# Minibinder mutations against an Sm domain-containing protein

The target is an Sm domain-containing protein from the TACK group.

Target sequence: MAALISRRFAEESVQFLGKKVSIETSDNKTYSGILTGFNERFDLILDNVDSQQIQKLMVNGHFVKEVKLLERPFDLKALSERLSRVFPGLVKIREDVGAIIVMDKIKVTESGIEEGSGLAATRVKAIYDEFLRESKN

Starting minibinder: SEEAERRVKATFQAMERVHERLFREASRARRAWLEGGSERGRRRYFALERQMAALYVEMLRVLDGWRASQ

Structure prediction before any mutation:
Amino acid sequence: MAALISRRFAEESVQFLGKKVSIETSDNKTYSGILTGFNERFDLILDNVDSQQIQKLMVNGHFVKEVKLLERPFDLKALSERLSRVFPGLVKIREDVGAIIVMDKIKVTESGIEEGSGLAATRVKAIYDEFLRESKN
Amino acid sequence: SEEAERRVKATFQAMERVHERLFREASRARRAWLEGGSERGRRRYFALERQMAALYVEMLRVLDGWRASQ
């Protein structure tokens, strides 16, 4: 029970990385920026904090009340479904590492094609690029 | 089925091996053309490019057949 709950929390937490967030601290101040990292204590690193042109902000996790995601999270399941329409039965999703594996050889993440090349990877890249264009609209 | 999946994966793997060979040959021809001024290199490069394009179209046909069988 506890291990499954912790794994789920870690999986959901990854959705915040590289995204615009708003944080509220214990003194009721708010900061908005790109969340570039956090550790197991949830000490946070934000870039481009917009209130005062702060380039990078580190906040101790002890003082963070909440973190709000201000961008749409990358929908890995939706991309997996698209890929499965072209490669039925040949697509596996690895939500725990934020990846999709096509034909046991091609690895796709939010960042693009991480592993694999050739004919099939070219087709996967085309689907990924179209998915990104639709997601921005 | 698992047997059908193994066969289609093997088909893709065979096509990728052919593509890798053509790609290496095209890279050499491209260098001979662009770096060496070789007209034979130019003709060979575009012939190999056409072969790789045809192979991609064939891969799409194999995918369409697989999709229809599912």
């Amino acid at each position: 029970m506890a291990a499954l709950i912790s794994r789920r929390f870690a999986e959901e937490s990854v959705q915040f990385l590289g995204k615009k967030v708003s944080i509220e601290t214990s003194d009721n101040k708010t900061y908005s920026g790109i969340l570039t990292g956090f550790n197991e204590r949830f000490d946070l690193i934000l870039d481009n904090v917009d209130s005062q042109q702060i380039q990078k902000l580190m906040v101790n996790g002890h003082f963070v009340k909440e973190v709000k995601l201000l961008e749409r999270p990358f929908d890995l399941k939706a991309l997996s479904e698209r890929l499965s329409r072209v490669f039925p039965g040949l697509v596996k999703i690895r939500e725990d590492v934020g990846a999709i594996i096509v034909m046991d050889k091609i690895k796709v993440t939010e960042s693009g094609i991480e592993e694999g090349s050739g004919l099939a990877a070219t087709r996967v890249k085309a689907i990924y690029d179209e998915f990104l264009r639709e997601s921005k609209n | 089925s698992e047997e059908a999946e193994r066969r289609v994966k093997a088909t893709f793997q065979a096509m990728e091996r052919v593509h890798e060979r053509l790609f290496r040959e095209a890279s050499r021809a491209r260098r001979a053309w662009l770096e060496g001024g070789s007209e034979r290199g130019r003709r060979r490069y575009f012939a190999l490019e056409r072969q790789m394009a045809a192979l991609y179209v064939e891969m799409l046909r194999v995918l369409d057949g697989w999709r229809a069988s599912q």

All structures and binding outcomes here are computed predictions, and none has been measured in an experiment.

## V8S and Q70L

Predicted affinity after V8S and Q70L turns out far lower. In the starting binder, V8 on helix 1 rests against target L90, and Q70, in the C-terminal tail, against target P88. The mutant cannot be placed reliably on the target. Serine may be too small and polar to partner L90, but its effect cannot be separated from that of Q70L.

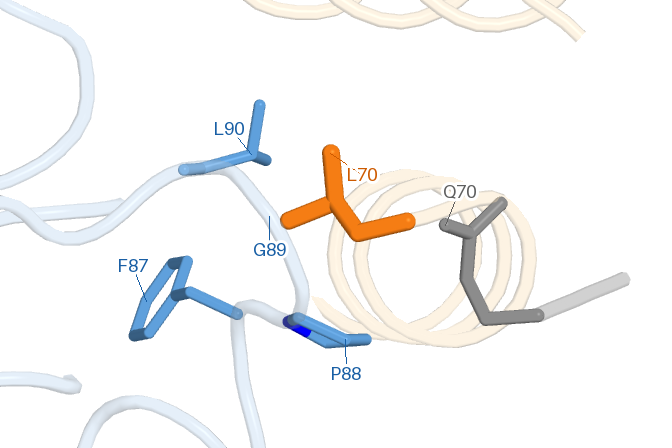
Q70L overlaid on the earlier pose by target F87, P88, G89 and L90, with the old side chain gray, the new one orange and target residues blue. The close-ups each come from a single predicted structure, whose polar contacts are dashed; the description keeps to bonds found in a majority of the models.

## E5L

The E5L mutant is predicted to bind better than the start. On helix 1, E5 only grazes target G89 and L90, whereas L5 settles against L90, although binder W66 loses its own contact with that residue. A hydrophobic side chain probably covers the target's leucine better than a carboxylate can. This mutant becomes the best design so far.

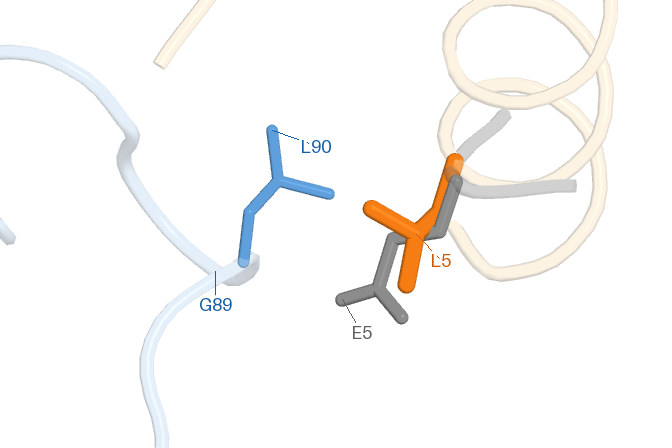
E5L beside target G89 and L90.

## R67M

Expected affinity with R67M is severely compromised. R67, near the end of helix 2, hydrogen-bonds to the backbone of target R85 and lies against V86 and P88. With methionine, no dependable binding arrangement emerges. The position may prefer a polar side chain to a hydrophobic one, though there are no reliable new contacts to confirm this.

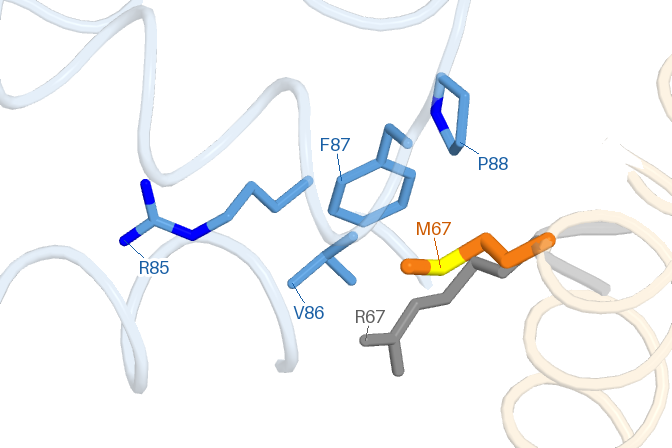
R67M overlaid on the earlier pose, with target R85, V86, F87 and P88.

## E16T and L63I

Predicted affinity for the E16T and L63I mutant goes down sharply. E16 on helix 1 sits against target G118 and L119 and hydrogen-bonds to the backbone of L119 and A120, while L63 on helix 2 meets target F87. The mutant's placement is uncertain. Threonine is probably too short to reach that backbone, and both new residues are beta-branched, which helices tend to disfavor. Either mutation could be responsible.

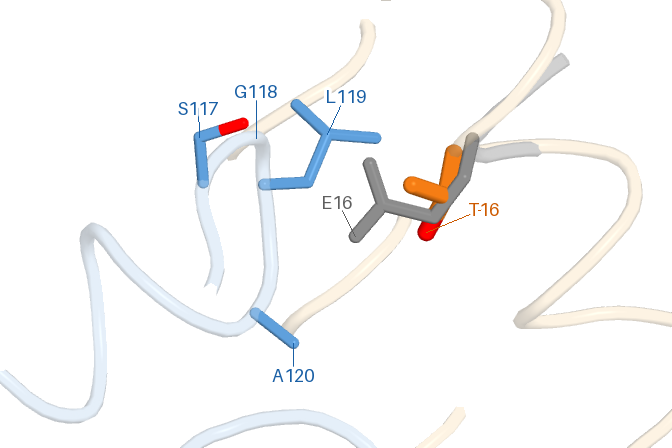
E16T overlaid on the earlier pose, with target S117, G118, L119 and A120.

## H19Y

When H19Y is introduced into the best design so far, modelled binding is weakened. Histidine and tyrosine at this helix 1 position both lie against target G118 and L119, so the contacts do not explain the loss. H19 is kept.

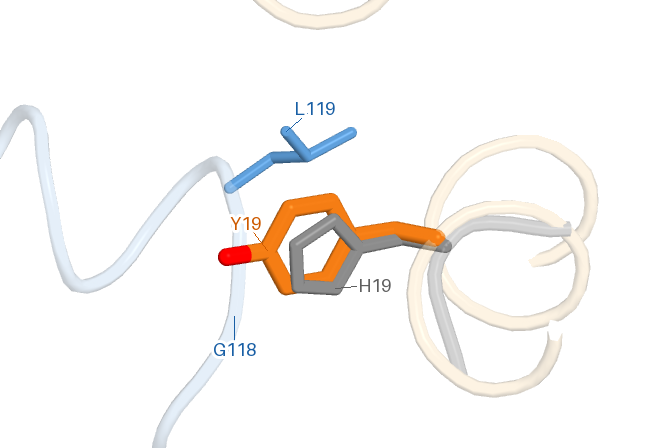
H19Y beside target G118 and L119.

## L63Q

With L63Q, predicted binding weakens greatly. Binder L63 makes a hydrophobic contact with the ring of target F87, and the glutamine mutant has no convincing fit to the target. Burying a polar amide against that ring probably costs hydration without supplying a good hydrogen-bond partner. As a lone mutation, it shows that position 63 matters in its own right.

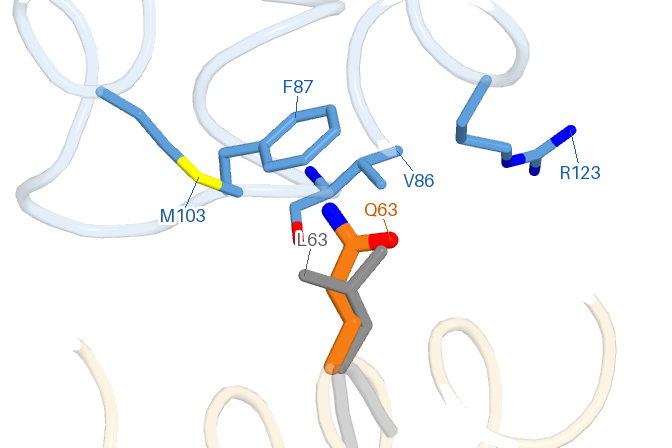
L63Q overlaid on the earlier pose, with target V86, F87, M103 and R123.

## F12L and Q13D

Computed affinity after F12L and Q13D turns out higher. On helix 1, L12 keeps the contact that F12 makes with target M103. Q13 has no consistent partner, whereas D13 forms a salt bridge with target K105. Elsewhere, binder L5 gains target G89 and binder M59 gains target A120, while binder K9 loses its salt bridge to target D104 and binder R67 leaves target V86.

The new charge pair may help, as may a less bulky side chain at position 12, but neither is tested alone. Both mutations are carried forward with E5L.

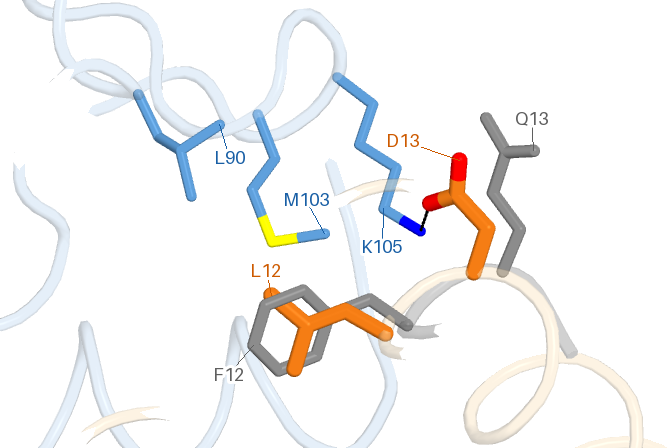
F12L and Q13D beside target L90, M103 and K105.

## E16F and L63K

The E16F and L63K mutant is predicted to bind far more weakly than the best design so far, and its position on the target is unresolved. Phenylalanine cannot accept the hydrogen bonds that E16 takes from the backbone of target L119 and A120. Lysine brings a charge to the site where L63 meets target F87. Both are plausible causes, in unknown proportions.

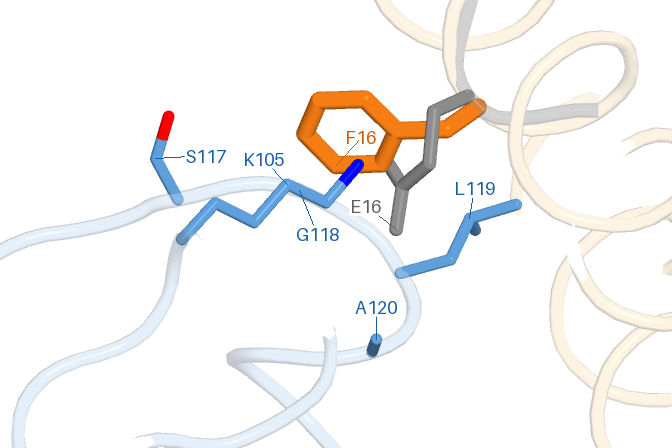
E16F overlaid on the earlier pose, with target K105 and S117 through A120.

## L5K

Expected affinity with L5K is compromised. Like leucine, K5 lies against target G89 and L90, and it adds a hydrogen bond to the G89 backbone. That bond apparently does not make up for placing a charge beside L90, so an extra contact need not mean a better design.

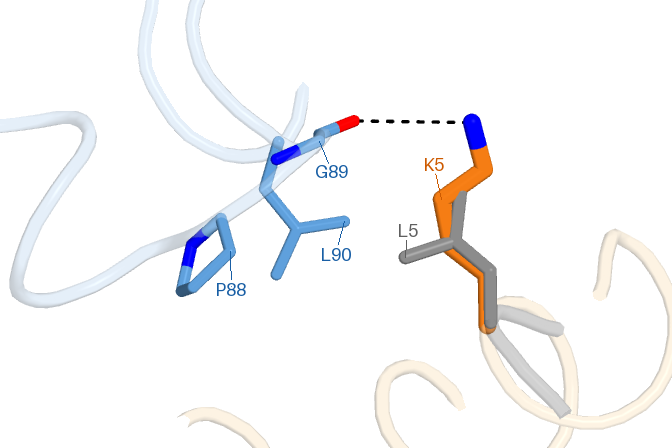
L5K beside target P88, G89 and L90.

## E16W

Predicted affinity for the E16W mutant drops steeply, and no trustworthy complex emerges. The E16 carboxylate accepts hydrogen bonds from the backbone of target L119 and A120, at the start of a helix, where free amide groups favor a negative charge. Tryptophan cannot fill that role and may also be too bulky. Here the loss traces to position 16 alone.

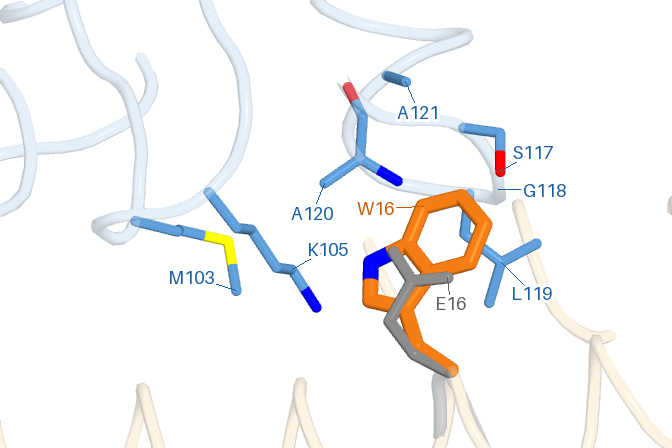
E16W overlaid on the earlier pose, with target M103, K105 and S117 through A121.

## Q70K

When Q70K is introduced, modelled binding is weakened. The binder's last residue rests on target P88 as either glutamine or lysine, so the contacts offer no clear reason. Q70 stays.

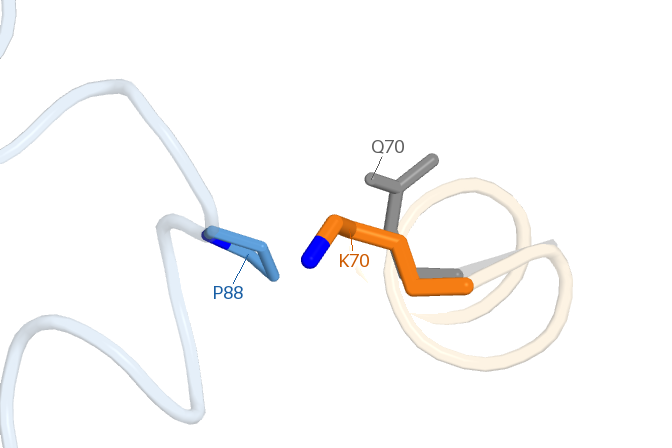
Q70K beside target P88.

## K9W

With K9W, predicted binding weakens. K9 on helix 1 touches target L90 and M103, and tryptophan keeps both while also reaching D104. Removing a positive charge near that aspartate may cost more than the broader contact returns, even though K9 has no salt bridge to it in the best design so far.

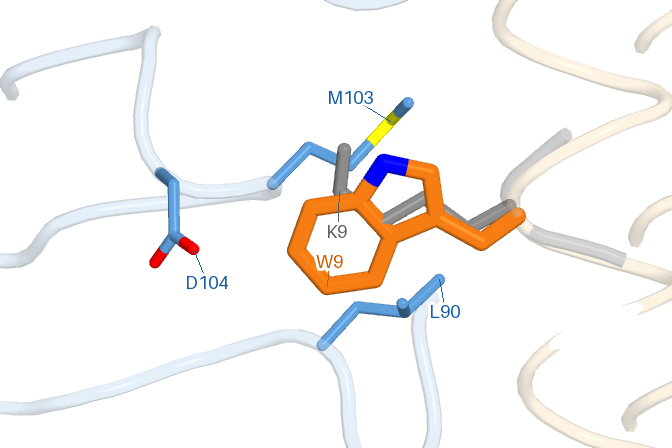
K9W beside target L90, M103 and D104.

## M59F

Computed affinity after M59F turns out higher. Both side chains at this helix 2 position contact target L119 and A120, but the rigid ring may fill the space more snugly. The charge pairs also rearrange: binder K9 regains its salt bridge with target D104, and binder E16 now lies against target K105 and takes over that salt bridge from binder D13. These shifts may contribute too. M59F joins the best design so far.

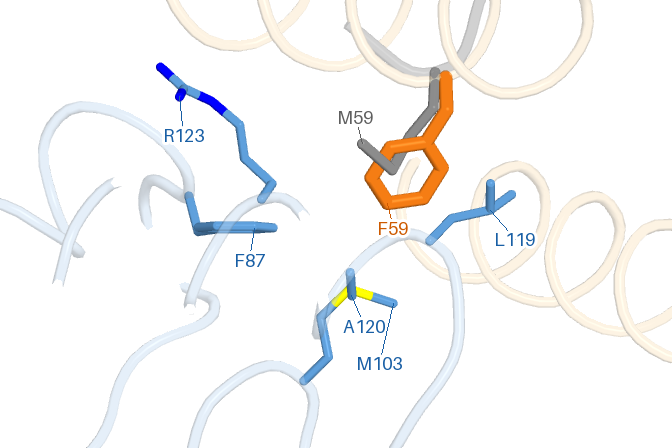
M59F among target F87, M103, L119, A120 and R123.

## L5A and L60M

The L5A and L60M mutant is predicted to bind much more weakly. A5 scarcely reaches target G89 and L90, which L5 covers, while M60 on helix 2 preserves leucine's contact with target R123. Binder K9 loses its salt bridge to target D104. At target K105, binder E16 loses its packing and binder D13 regains a salt bridge. The thinner cover on L90 is a likely cause, though L60M may share the blame.

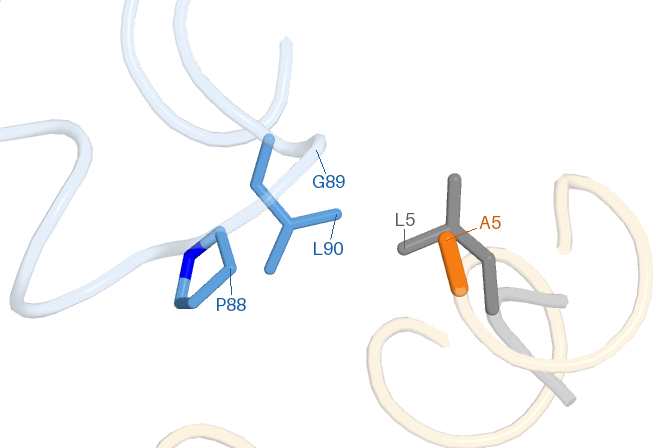
L5A, from the mutant with L60M, beside target P88, G89 and L90.

## L5A and A54P

Expected affinity with L5A and A54P is heavily compromised. Alanine again gives up most of leucine's contact with target G89 and L90, and the same shifts recur around target D104 and K105. Binder position 54 has no lasting target contact before or after, but its neighbor L55 loses touch with target L119. Proline may distort helix 2, although neither mutation's effect is isolated.

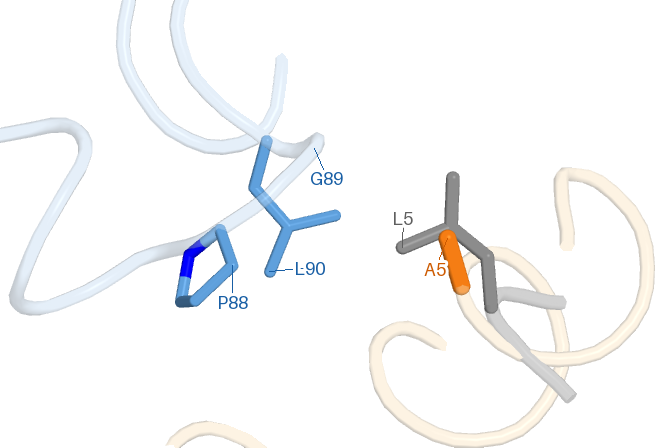
L5A, from the mutant with A54P, beside target P88, G89 and L90.

## L12A

Predicted affinity for the L12A mutant goes down. L12 sits against target M103, which alanine only brushes. Binder K9, E16 and R67 also lose their packing against target L90, K105 and P88, respectively, while binder D13 regains its salt bridge to K105. Position 12 seems to need enough hydrophobic bulk to reach the methionine.

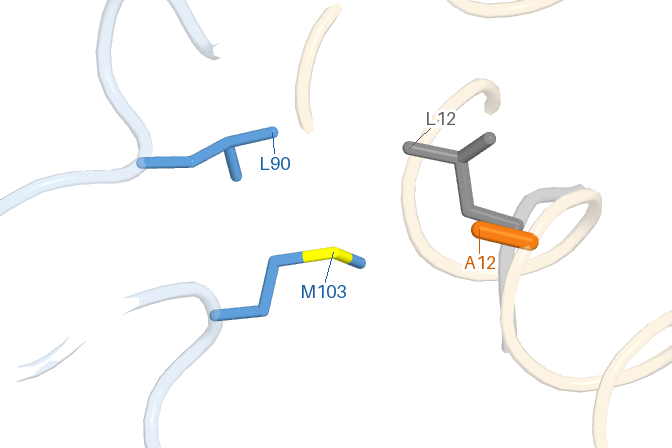
L12A beside target L90 and M103.

## R67E

When R67E is introduced, modelled binding is essentially unchanged. In the best design so far, R67 contacts target R85 and P88 without its earlier backbone hydrogen bond, and E67 retains only R85. The salt bridge to target K105 passes from binder E16 to D13.

Positive charge therefore appears dispensable here. A preference for polar residues would fit both this result and R67M, though the two are made in different backgrounds. R67 is kept.

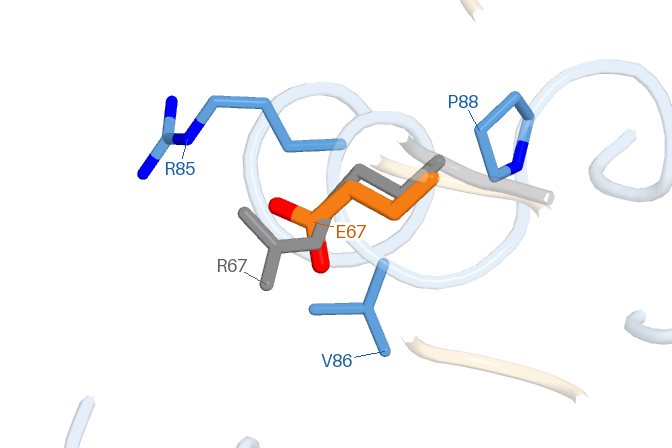
R67E beside target R85, V86 and P88.

## F59W and W66Y

With F59W and W66Y, predicted binding weakens. W59 keeps phenylalanine's contacts with target L119 and A120 and adds F87 and R123. Further along helix 2, Y66 lies on target P88 and hydrogen-bonds to its backbone, as W66 does. Binder R67 recovers its hydrogen bond to the backbone of target R85 and its contact with V86. At target K105, binder D13 gains a salt bridge and binder E16 loses its packing.

These mostly added contacts do not explain the decline. Tryptophan may crowd position 59, or tyrosine may cover P88 less well. Neither mutation is kept.

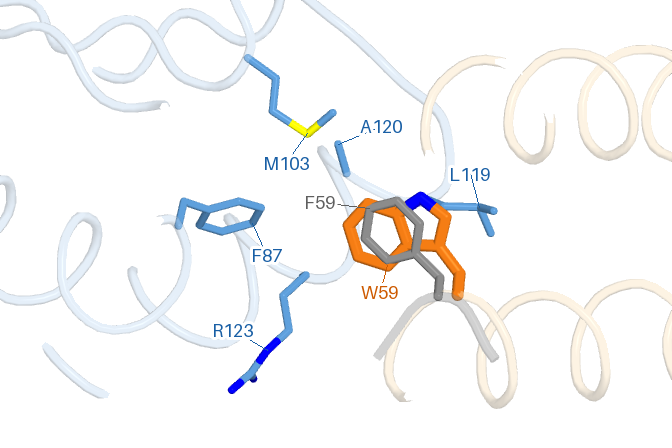
F59W among target F87, M103, L119, A120 and R123.

## E5L, F12L, Q13D and M59F together

The best design overall carries E5L, F12L, Q13D and M59F. It is predicted to bind far better than the start, and its interface is modelled with confidence.

Final sequence: SEEALRRVKATLDAMERVHERLFREASRARRAWLEGGSERGRRRYFALERQMAALYVEFLRVLDGWRASQ

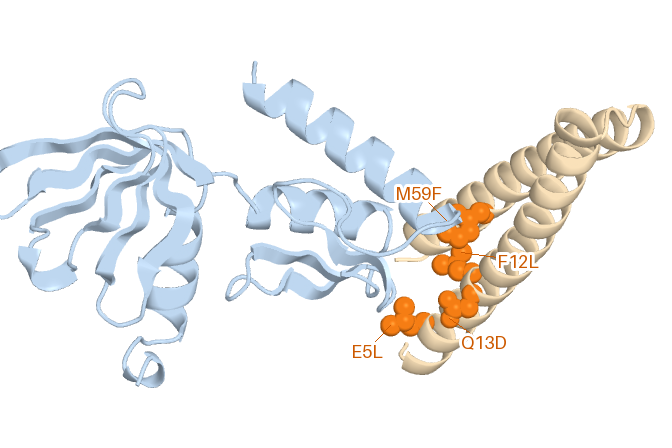
The whole final complex, with the target pale blue, the binder pale orange and the side chains that differ from the start as orange spheres.

## What this target wants from a binder

The predictions favor a glutamate anchor supported by hydrophobic contacts. Binder E16 hydrogen-bonds to the backbone of target L119 and A120 and pairs with K105, while binder L63 covers target F87. Every mutant that replaces either fares far worse, so the predictions argue for keeping both, and especially against an aromatic at 16 or a polar residue at 63.

They also favor leucine at binder position 5 against target G89 and L90, leucine at 12 against target M103, and phenylalanine at 59 against target L119 and A120. Binder K9 suits target D104, and binder H19 and Q70 outperform tyrosine and lysine, respectively. Binder D13 arrives together with F12L and has no steady contact in the final design, so its own value is uncertain. Binder L55, Y56, L60 and W66 complete the interface, but none is mutated alone.

The predictions disfavor lysine at binder position 5, tryptophan at 9, alanine at 12 and methionine at 67, although 67 tolerates glutamate. On the less direct evidence of paired mutations, they also argue against serine at 8, alanine at 5, proline within helix 2 and enlarging position 59 to tryptophan.